# Designing a minibinder for a Helicobacter glycosyltransferase

An exposed strand flanked by oily helices poses a double chemical problem. Its backbone needs hydrogen-bond partners, while the side chains around it need nonpolar cover. Here that site belongs to a Helicobacter glycosyltransferase, and the binder is a 72-residue miniprotein. All structures and binding effects below are predicted, and none are measured.

Target sequence: MQLPLISVITVVYNDITHIVETLDSVTAQDYPQIEYIIIDGASNDGTREKIMEYIVSNAVVDSRENTESQSRIYLTATHREKNFTFKFLSEADSGIYDAMNKGIDLATGEWCNFMNCGDRFYSSNTILELFTRFFVMCGGGGSSS

Starting binder: MARRVRVEVELKSGSLSVEFTVDEDGSVALESDVEADEDDEPVYVFFRRVGDRWEPYLFYGDEVVKVEVEVE

Modelled complex:
Amino acid sequence: MQLPLISVITVVYNDITHIVETLDSVTAQDYPQIEYIIIDGASNDGTREKIMEYIVSNAVVDSRENTESQSRIYLTATHREKNFTFKFLSEADSGIYDAMNKGIDLATGEWCNFMNCGDRFYSSNTILELFTRFFVMCGGGGSSS
Amino acid sequence: MARRVRVEVELKSGSLSVEFTVDEDGSVALESDVEADEDDEPVYVFFRRVGDRWEPYLFYGDEVVKVEVEVE
């Protein structure tokens, strides 16, 4: 059984103290194909720069599109060691739901999940265990409890 | 127009309250309150792409529930 592509979406605004913990929890997942989308609301506390440093340290940059003022940054990258891509968008937004919708617009996965800044997955095998269990027990279909 | 939808789901270990905003183009934003009897079990919401829409699924412990959203 081939497991589907999952788009994980993190939204963040001015949360330098928690952002790396969230990034680590997603990047550590052993699930076979992840598209990691990070939407920053034009943070000015170092969050934007920390995310870019994180991505460059883990991945090869595929493209980068910036406005001259850097009011908008869009960066894509491919993880050096696993089937895992980064999509980073940093620009002003009108609130958390606006940021989440920007993440949805970038998502190409069959599934998506919001792992917002300050939250994290329980362990490095969380997504794999959830989806292995789901597809084995339900055949990929939903069931009501 | 954007609509705010609240869904309550009964689980073996308690109840879960989930709030969504659904835009005219089918975009979904998640906001949830979680009330469960077990503090150590995390709740995950994953959305499955179906056409131009996203269908929410709740994962709690070994339970998976497709969220049924009814619009007035």
């Amino acid at each position: 059984m081939q497991l589907p592509l999952i788009s994980v979406i993190t939204v963040v605004y001015n949360d330098i103290t928690h952002i790396v913990e969230t990034l680590d929890s997603v990047t550590a997942q052993d699930y076979p194909q992840i598209e990691y989308i990070i939407i920053d609301g034009a943070s000015n506390d170092g969050t934007r720069e920390k995310i870019m440093e994180y991505i460059v340290s883990n991945a090869v940059v595929d493209s980068r599109e910036n406005t001259e003022s850097q009011s908008r940054i869009y960066l894509t990258a491919t993880h050096r060691e696993k089937n895992f891509t980064f999509k980073f968008l940093s620009e002003a937004d009108s609130g958390i739901y606006d940021a989440m919708n920007k993440g949805i617009d970038l998502a190409t996965g069959e599934w998506c999940n919001f792992m917002n800044c300050g939250d994290r997955f329980y362990s490095s095998n969380t997504i794999l265990e959830l989806f292995t269990r789901f597809f084995v027990m339900c055949g990929g279909g939903g069931s009501s409890s | 127009m954007a609509r705010r939808v609240r869904v309550e789901v009964e689980l073996k270990s308690g109840s879960l309250s989930v709030e969504f905003t659904v835009d005219e183009d089918g975009s979904v934003a998640l906001e949830s309150d979680v009330e469960a009897d077990e503090d150590d079990e995390p709740v995950y919401v994953f959305f499955r792409r179906v056409g131009d829409r996203w269908e929410p699924y709740l994962f709690y412990g070994d339970e998976v529930v497709k969220v049924e959203v009814e619009v007035e």

Binder strand 4 runs alongside the target strand W111–F114, between helices bearing Y97 and F134. Each round alters the baseline, the best design so far. Substitutions are always in the binder, and residues numbered above 72 are always the target's.

## Around the target's Y97 helix

A29L and L30Y change binder strand 3, where A29 rests against target Y97 and M100, and L30 grazes M100 and F114. Do they make a better binder? Yes, predicted binding improves, and this becomes the baseline. L29 only brushes F114, but Y30 lies against M100 and F114 and hydrogen-bonds to N116. A ring with a polar tip plausibly suits this patch, though the two substitutions share the credit.

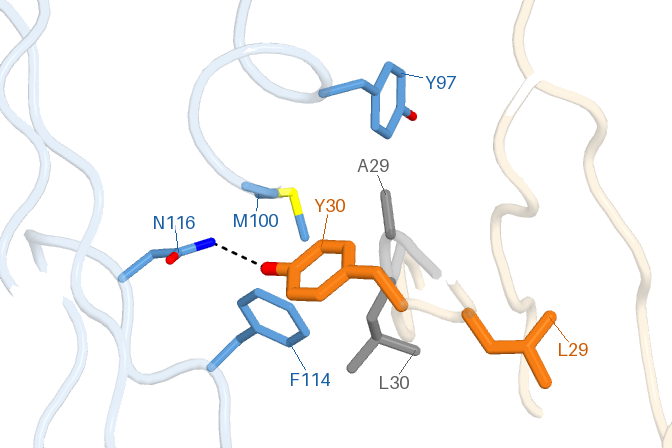
L30Y and A29L near target Y97, M100, F114 and N116, with old side chains gray, new ones orange and target residues blue. In every panel, a dashed line is a polar contact in that particular model; the text follows the consensus of the predictions, so the two can differ.

T21V replaces a strand 2 threonine that touches and hydrogen-bonds to target Y97, while D39E lengthens a loop residue with no lasting contact. Does this variant bind less well than the baseline? No, it is predicted to bind about as well, and the baseline stays. Neither new residue holds a contact, but Y30 now reaches Y97, perhaps offsetting the loss.

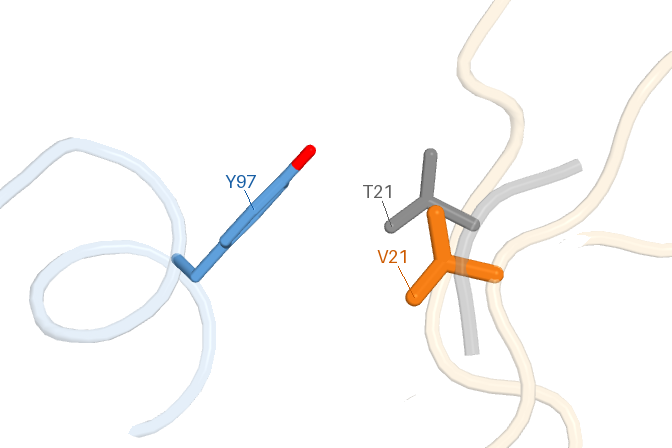
T21V beside target Y97.

L29E puts a charge where leucine skims target F114, and K66R changes a strand 6 residue that has no steady partner. As a quick check, is this a gain, a loss or a wash? It is a predicted loss, and the pair is dropped. E29 meets Y97 and hydrogen-bonds to N101, R66 bonds to the S145 backbone, and binder F46 loses I127. The new bonds may not repay the cost of stripping water from charged groups.

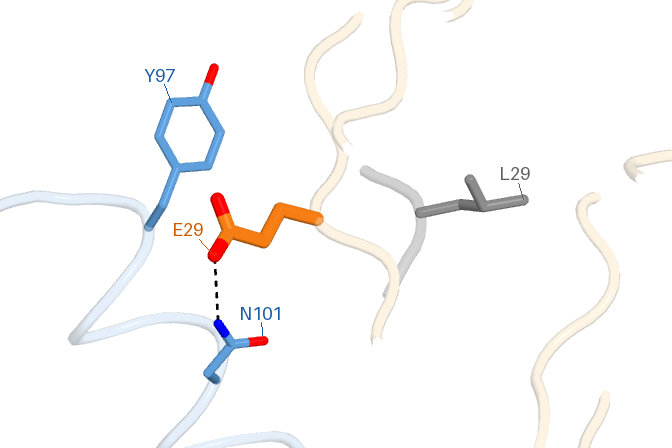
L29E with target Y97 and N101.

Y30L removes the ring that engages target M100, F114 and N116. W54Y, on strand 5, shrinks the one covering I104, W111 and C112. Should this pair be avoided? Yes, predicted binding drops. L30 keeps only F114, and Y54 no longer reaches W111. Both probably leave nonpolar surface less well covered.

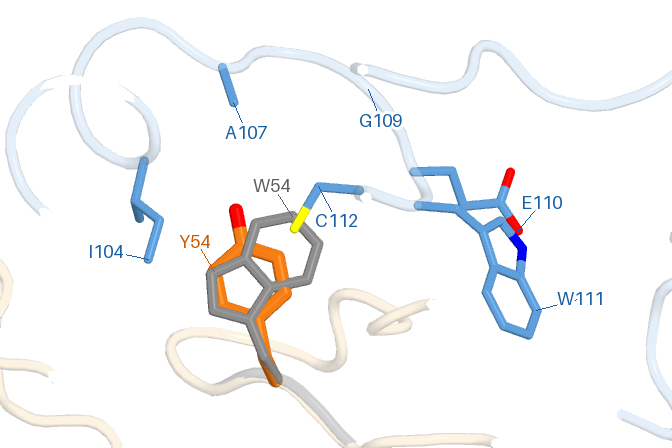
W54Y among target I104, W111, C112 and the A107–E110 loop.

## Strand 4 and its surroundings

Binder F46 sits among the target's I6, W111, N113, I127, L130 and F131. Nearby, R48 leans on W111, forms a salt bridge with E110 and bonds to the G140 backbone. Loop residue G61 hydrogen-bonds through its backbone to R133, and V64 on strand 6 touches F134. Do F46K, R48W, G61E and V64M together improve the binder? No, predicted binding is far worse, and they are discarded. The model cannot place the binder reliably. Burying lysine in an oily pocket is a likely cause, although any of the four could contribute.

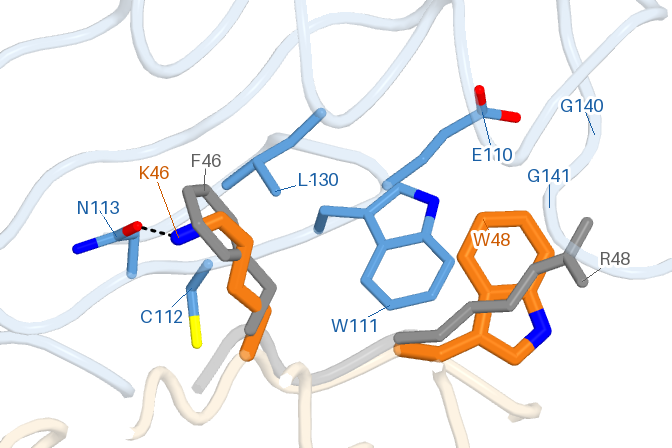
F46K and R48W near target E110, W111, N113 and L130.

F46D puts an acid in that pocket, and Y57M replaces a strand 5 ring lying against target W111 and F134. Does this variant bind less well? Yes, far less well in the prediction, again without a trustworthy bound arrangement, so the baseline stands. Both charges at position 46 accompany a collapse, suggesting that the pocket needs a nonpolar occupant, though losing Y57 may matter too.

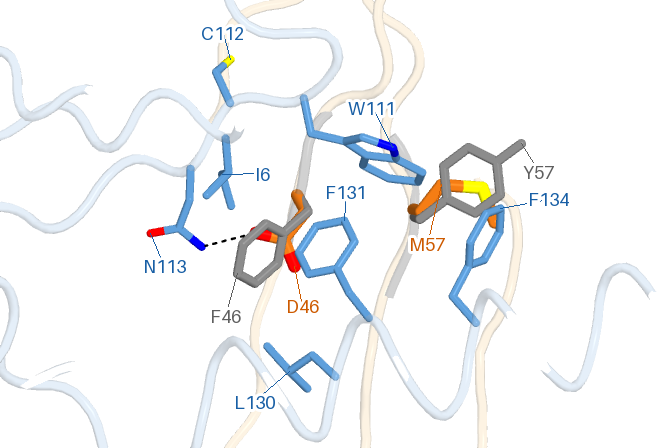
F46D and Y57M with target W111, L130, F131 and F134.

A2I enlarges a loop residue with no regular contact, and R48N shortens the arginine that reaches target E110, W111 and G140. Is the result a gain, a loss or a wash? It is a predicted wash, leaving the baseline unchanged. N48 stays against W111 and bonds to the E110 backbone, while I2 meets Y97 and binder D62 meets R133. The salt bridge appears replaceable, perhaps because water competes for it.

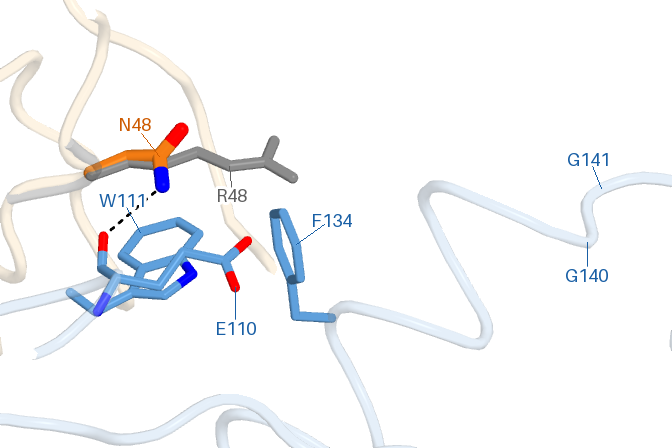
R48N near target E110, W111 and G140.

R48N now comes with V64F, which enlarges the valine touching target F134. Should this combination be avoided? Not necessarily, since it is predicted to be neutral, but it is not carried forward. N48 behaves as before, and F64 spreads across F134, M137 and C138. The wider contact brings no net benefit in this pairing.

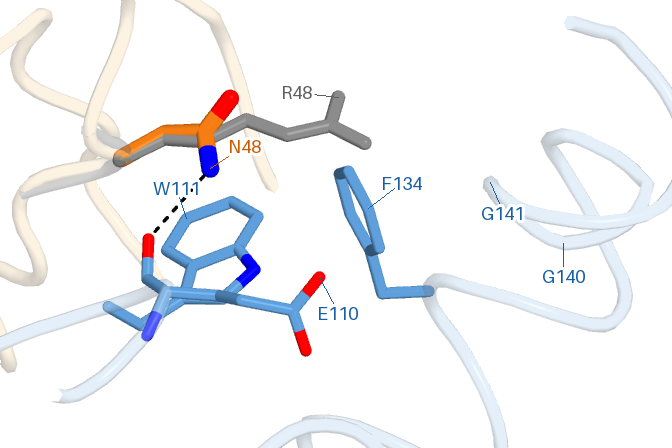
R48N with target E110, W111, F134 and G140.

F46L, F47Y, R48K and G61V alter the pocket residue, its two successors and the glycine bonded to target R133. F47 pairs backbones with C112 and lays its ring against C112 and F114, while R48 still holds E110. Does this set make a better binder? No, a far worse one by prediction, and it is rejected. Y47 keeps the old contacts, but L46 loses I127, K48 retains only W111, and V61 trades the R133 bond for contact with F134. The binder shifts, taking Y57 and V64 off F134. That movement may explain the drop, but it cannot be pinned on one substitution.

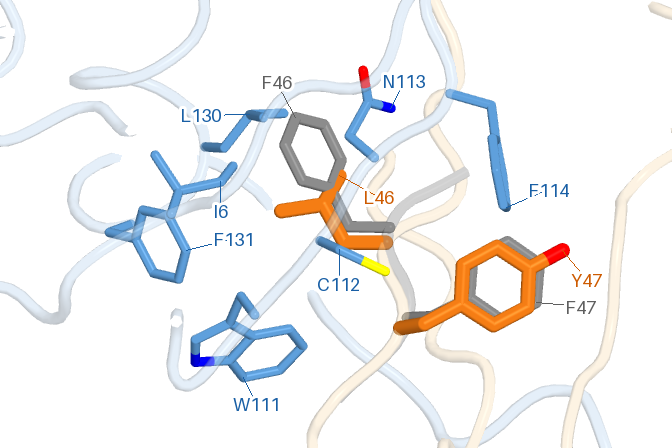
F46L and F47Y near target W111–F114, L130 and F131.

## Facing the target's F134 helix

F59I replaces a strand 5 ring that touches target L130, F131 and F134, and V65H changes a strand 6 residue with no stable contact. Does this variant bind less well? No, about equally well in the model, so the baseline holds. I59 touches L130 and F135, while H65 finds no partner. Binder Y57 moves from F134 to F135, which V64 also reaches. This helix seems to accept more than one arrangement of nonpolar cover.

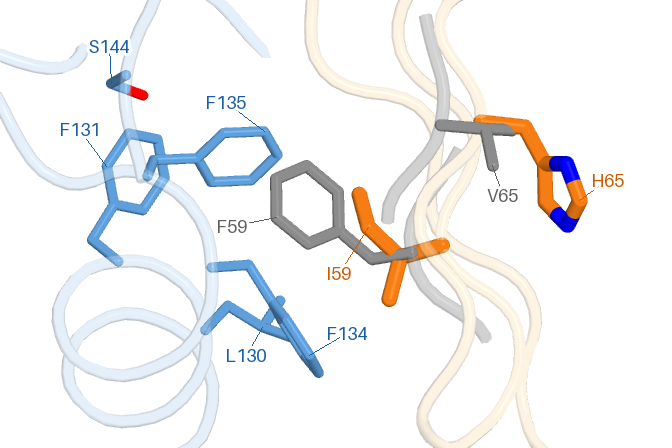
F59I and V65H with target L130, F131, F134, F135 and S144.

S27N changes a loop residue with no steady target partner, and V64F again enlarges the valine beside F134. Do they bring a gain, a loss or a wash? They bring a predicted gain and form the new baseline. N27 makes no lasting contact, while F64 covers F134, M137 and C138. Binder Y30 and S32 gain Y97, R48 gains F134, and F46 loses I127. The larger ring may help, but V64F was neutral alongside R48N, so any benefit seems to depend on its company.

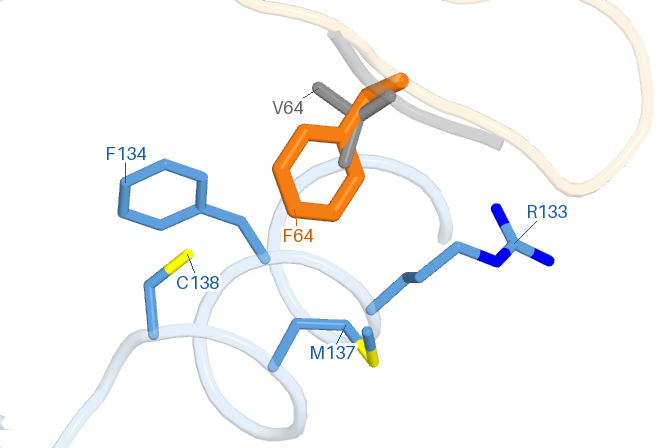
V64F against target R133, F134, M137 and C138.

G14A, in a loop, and T21V change residues that have no steady contact in this baseline. They come with S32E on strand 3, where serine touches target Y97, and F59N, whose ring now touches only L130. Should these four be avoided? No, they boost predicted binding, and all join the baseline. E32 touches and hydrogen-bonds to Y97, V21 grazes it, N59 keeps L130, and A14 stays clear. Binder R4 also bonds to Y97, Y30 reaches I104 and P42 meets Y122, although Y44 loses L130, F46 loses target I6 and R48 loses F134. F64 now lies among W111, L130, F131 and F134. The smaller N59 may make room for it, and the Y97 bonds may help, but neither effect is isolated.

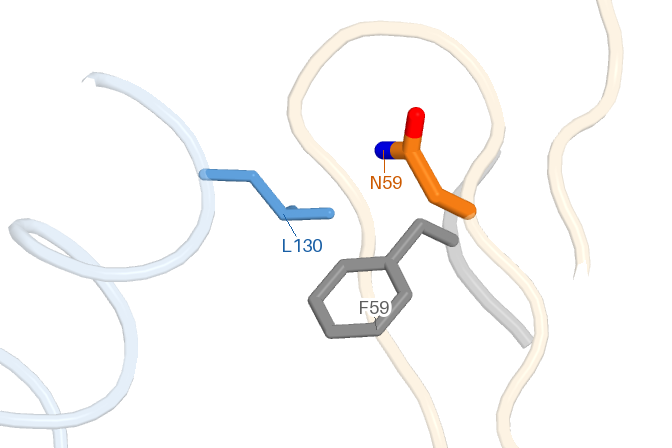
F59N beside target L130.

## The paired strands and their flanks

P42I replaces the loop proline against target Y122, and F47L removes the ring lying on C112 and F114. Do they improve the binder? No, predicted binding weakens, and neither is kept. I42 still touches Y122, and L47 preserves the backbone pairing with C112 but misses F114. Lost aromatic contact is a plausible reason, as is a floppier loop without proline.

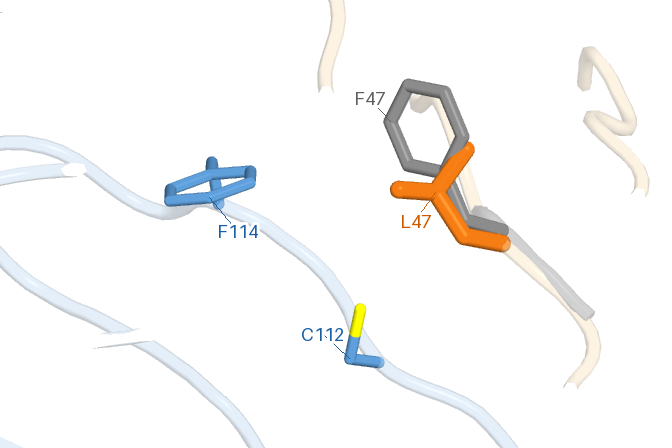
F47L with target C112 and F114.

F47L is next paired with F64W, which enlarges the ring set among target W111, L130, F131 and F134. Does this variant bind less well? Yes, the predicted loss is large, and the baseline remains. L47 again misses F114. W64 bonds to the L130 backbone but loses W111, while binder Y44 regains L130 and P42 leaves Y122. The drop exceeds that seen with P42I, suggesting that tryptophan fits poorly here.

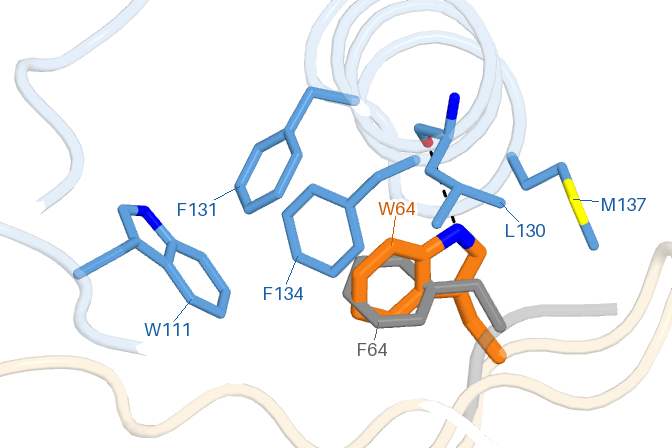
F64W among target W111, L130, F131, F134 and M137.

Y30V and F64V shrink rings on opposite flanks, one spanning target Y97, M100, I104 and F114, the other W111, L130, F131 and F134. Is that a gain, a loss or a wash? It is a large predicted loss, and the pair is set aside. V30 keeps only F114, and V64 only F134. New contacts from binder Y44, F46 and G61 evidently fail to compensate, probably because valine is too short to cover these patches.

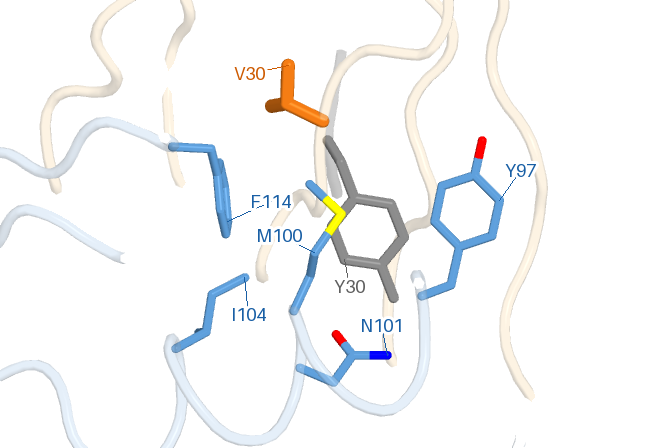
Y30V with target Y97, M100, I104 and F114.

R4E reverses the charge of the strand 1 residue bonded to target Y97. Y44W replaces a strand 4 tyrosine that touches M115, F121 and T126 and bonds to the Y122 backbone. F46L and F64Y alter the two rings sharing W111, L130 and F131. Should this set be avoided? Yes, predicted binding falls, and the baseline is retained. E4 loses Y97, as does the E32 hydrogen bond. W44 adds L130 but gives up the Y122 bond, and L46 loses F131. Y64 bonds to the L130 backbone and moves toward R133 and C138, leaving W111 and F131. These losses plausibly add up, with no single cause established.

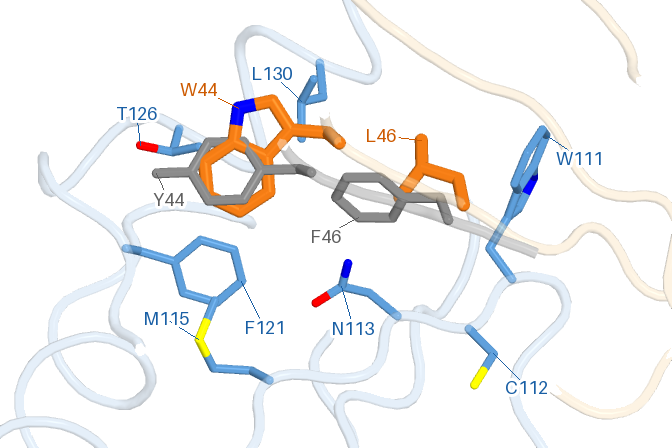
F46L and Y44W near target W111, N113, M115, F121, T126 and L130.

## What this target wants

The best design carries G14A, T21V, S27N, A29L, L30Y, S32E, F59N and V64F. It is predicted to bind far better than the start, with a confidently modelled interface.

Final binder: MARRVRVEVELKSASLSVEFVVDEDGNVLYEEDVEADEDDEPVYVFFRRVGDRWEPYLNYGDEFVKVEVEVE

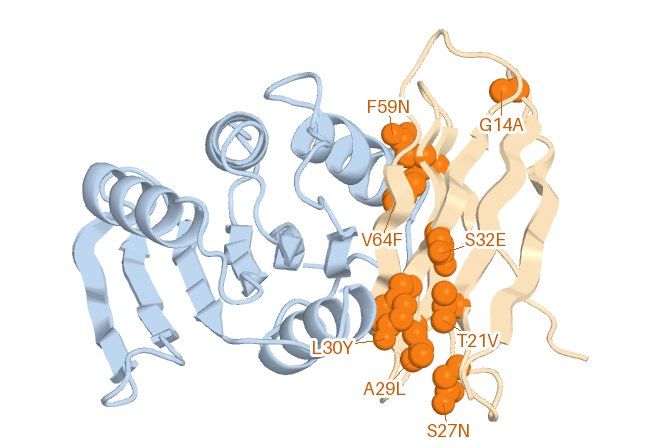
The whole final complex, with the target pale blue, the binder pale orange and side chains that differ from the start as orange spheres.

The predictions favor a paired strand surrounded by aromatic side chains. Binder V45, F47 and R49 supply backbone hydrogen bonds to target N113, C112 and E110. Phenylalanine suits position 46 in the oily pocket, 47 against F114, and 64 among W111, L130, F131 and F134. Tyrosine suits position 30 across M100 and F114, while W54 and Y57 help cover W111. At the edges, the favored design has Y44 bonding to the Y122 backbone, and R4 and E32 bonding to Y97.

Position 48 tolerates asparagine, and 59 accepts smaller residues, even a polar one. The predictions argue against charge at 46, against shrinking the rings at 30, 46, 47, 54 or 64, and against tryptophan or tyrosine at 64. Because the substitutions came in groups, each preference is an inference. Overall, the modelled site rewards well-fitted nonpolar cover more consistently than an extra hydrogen bond.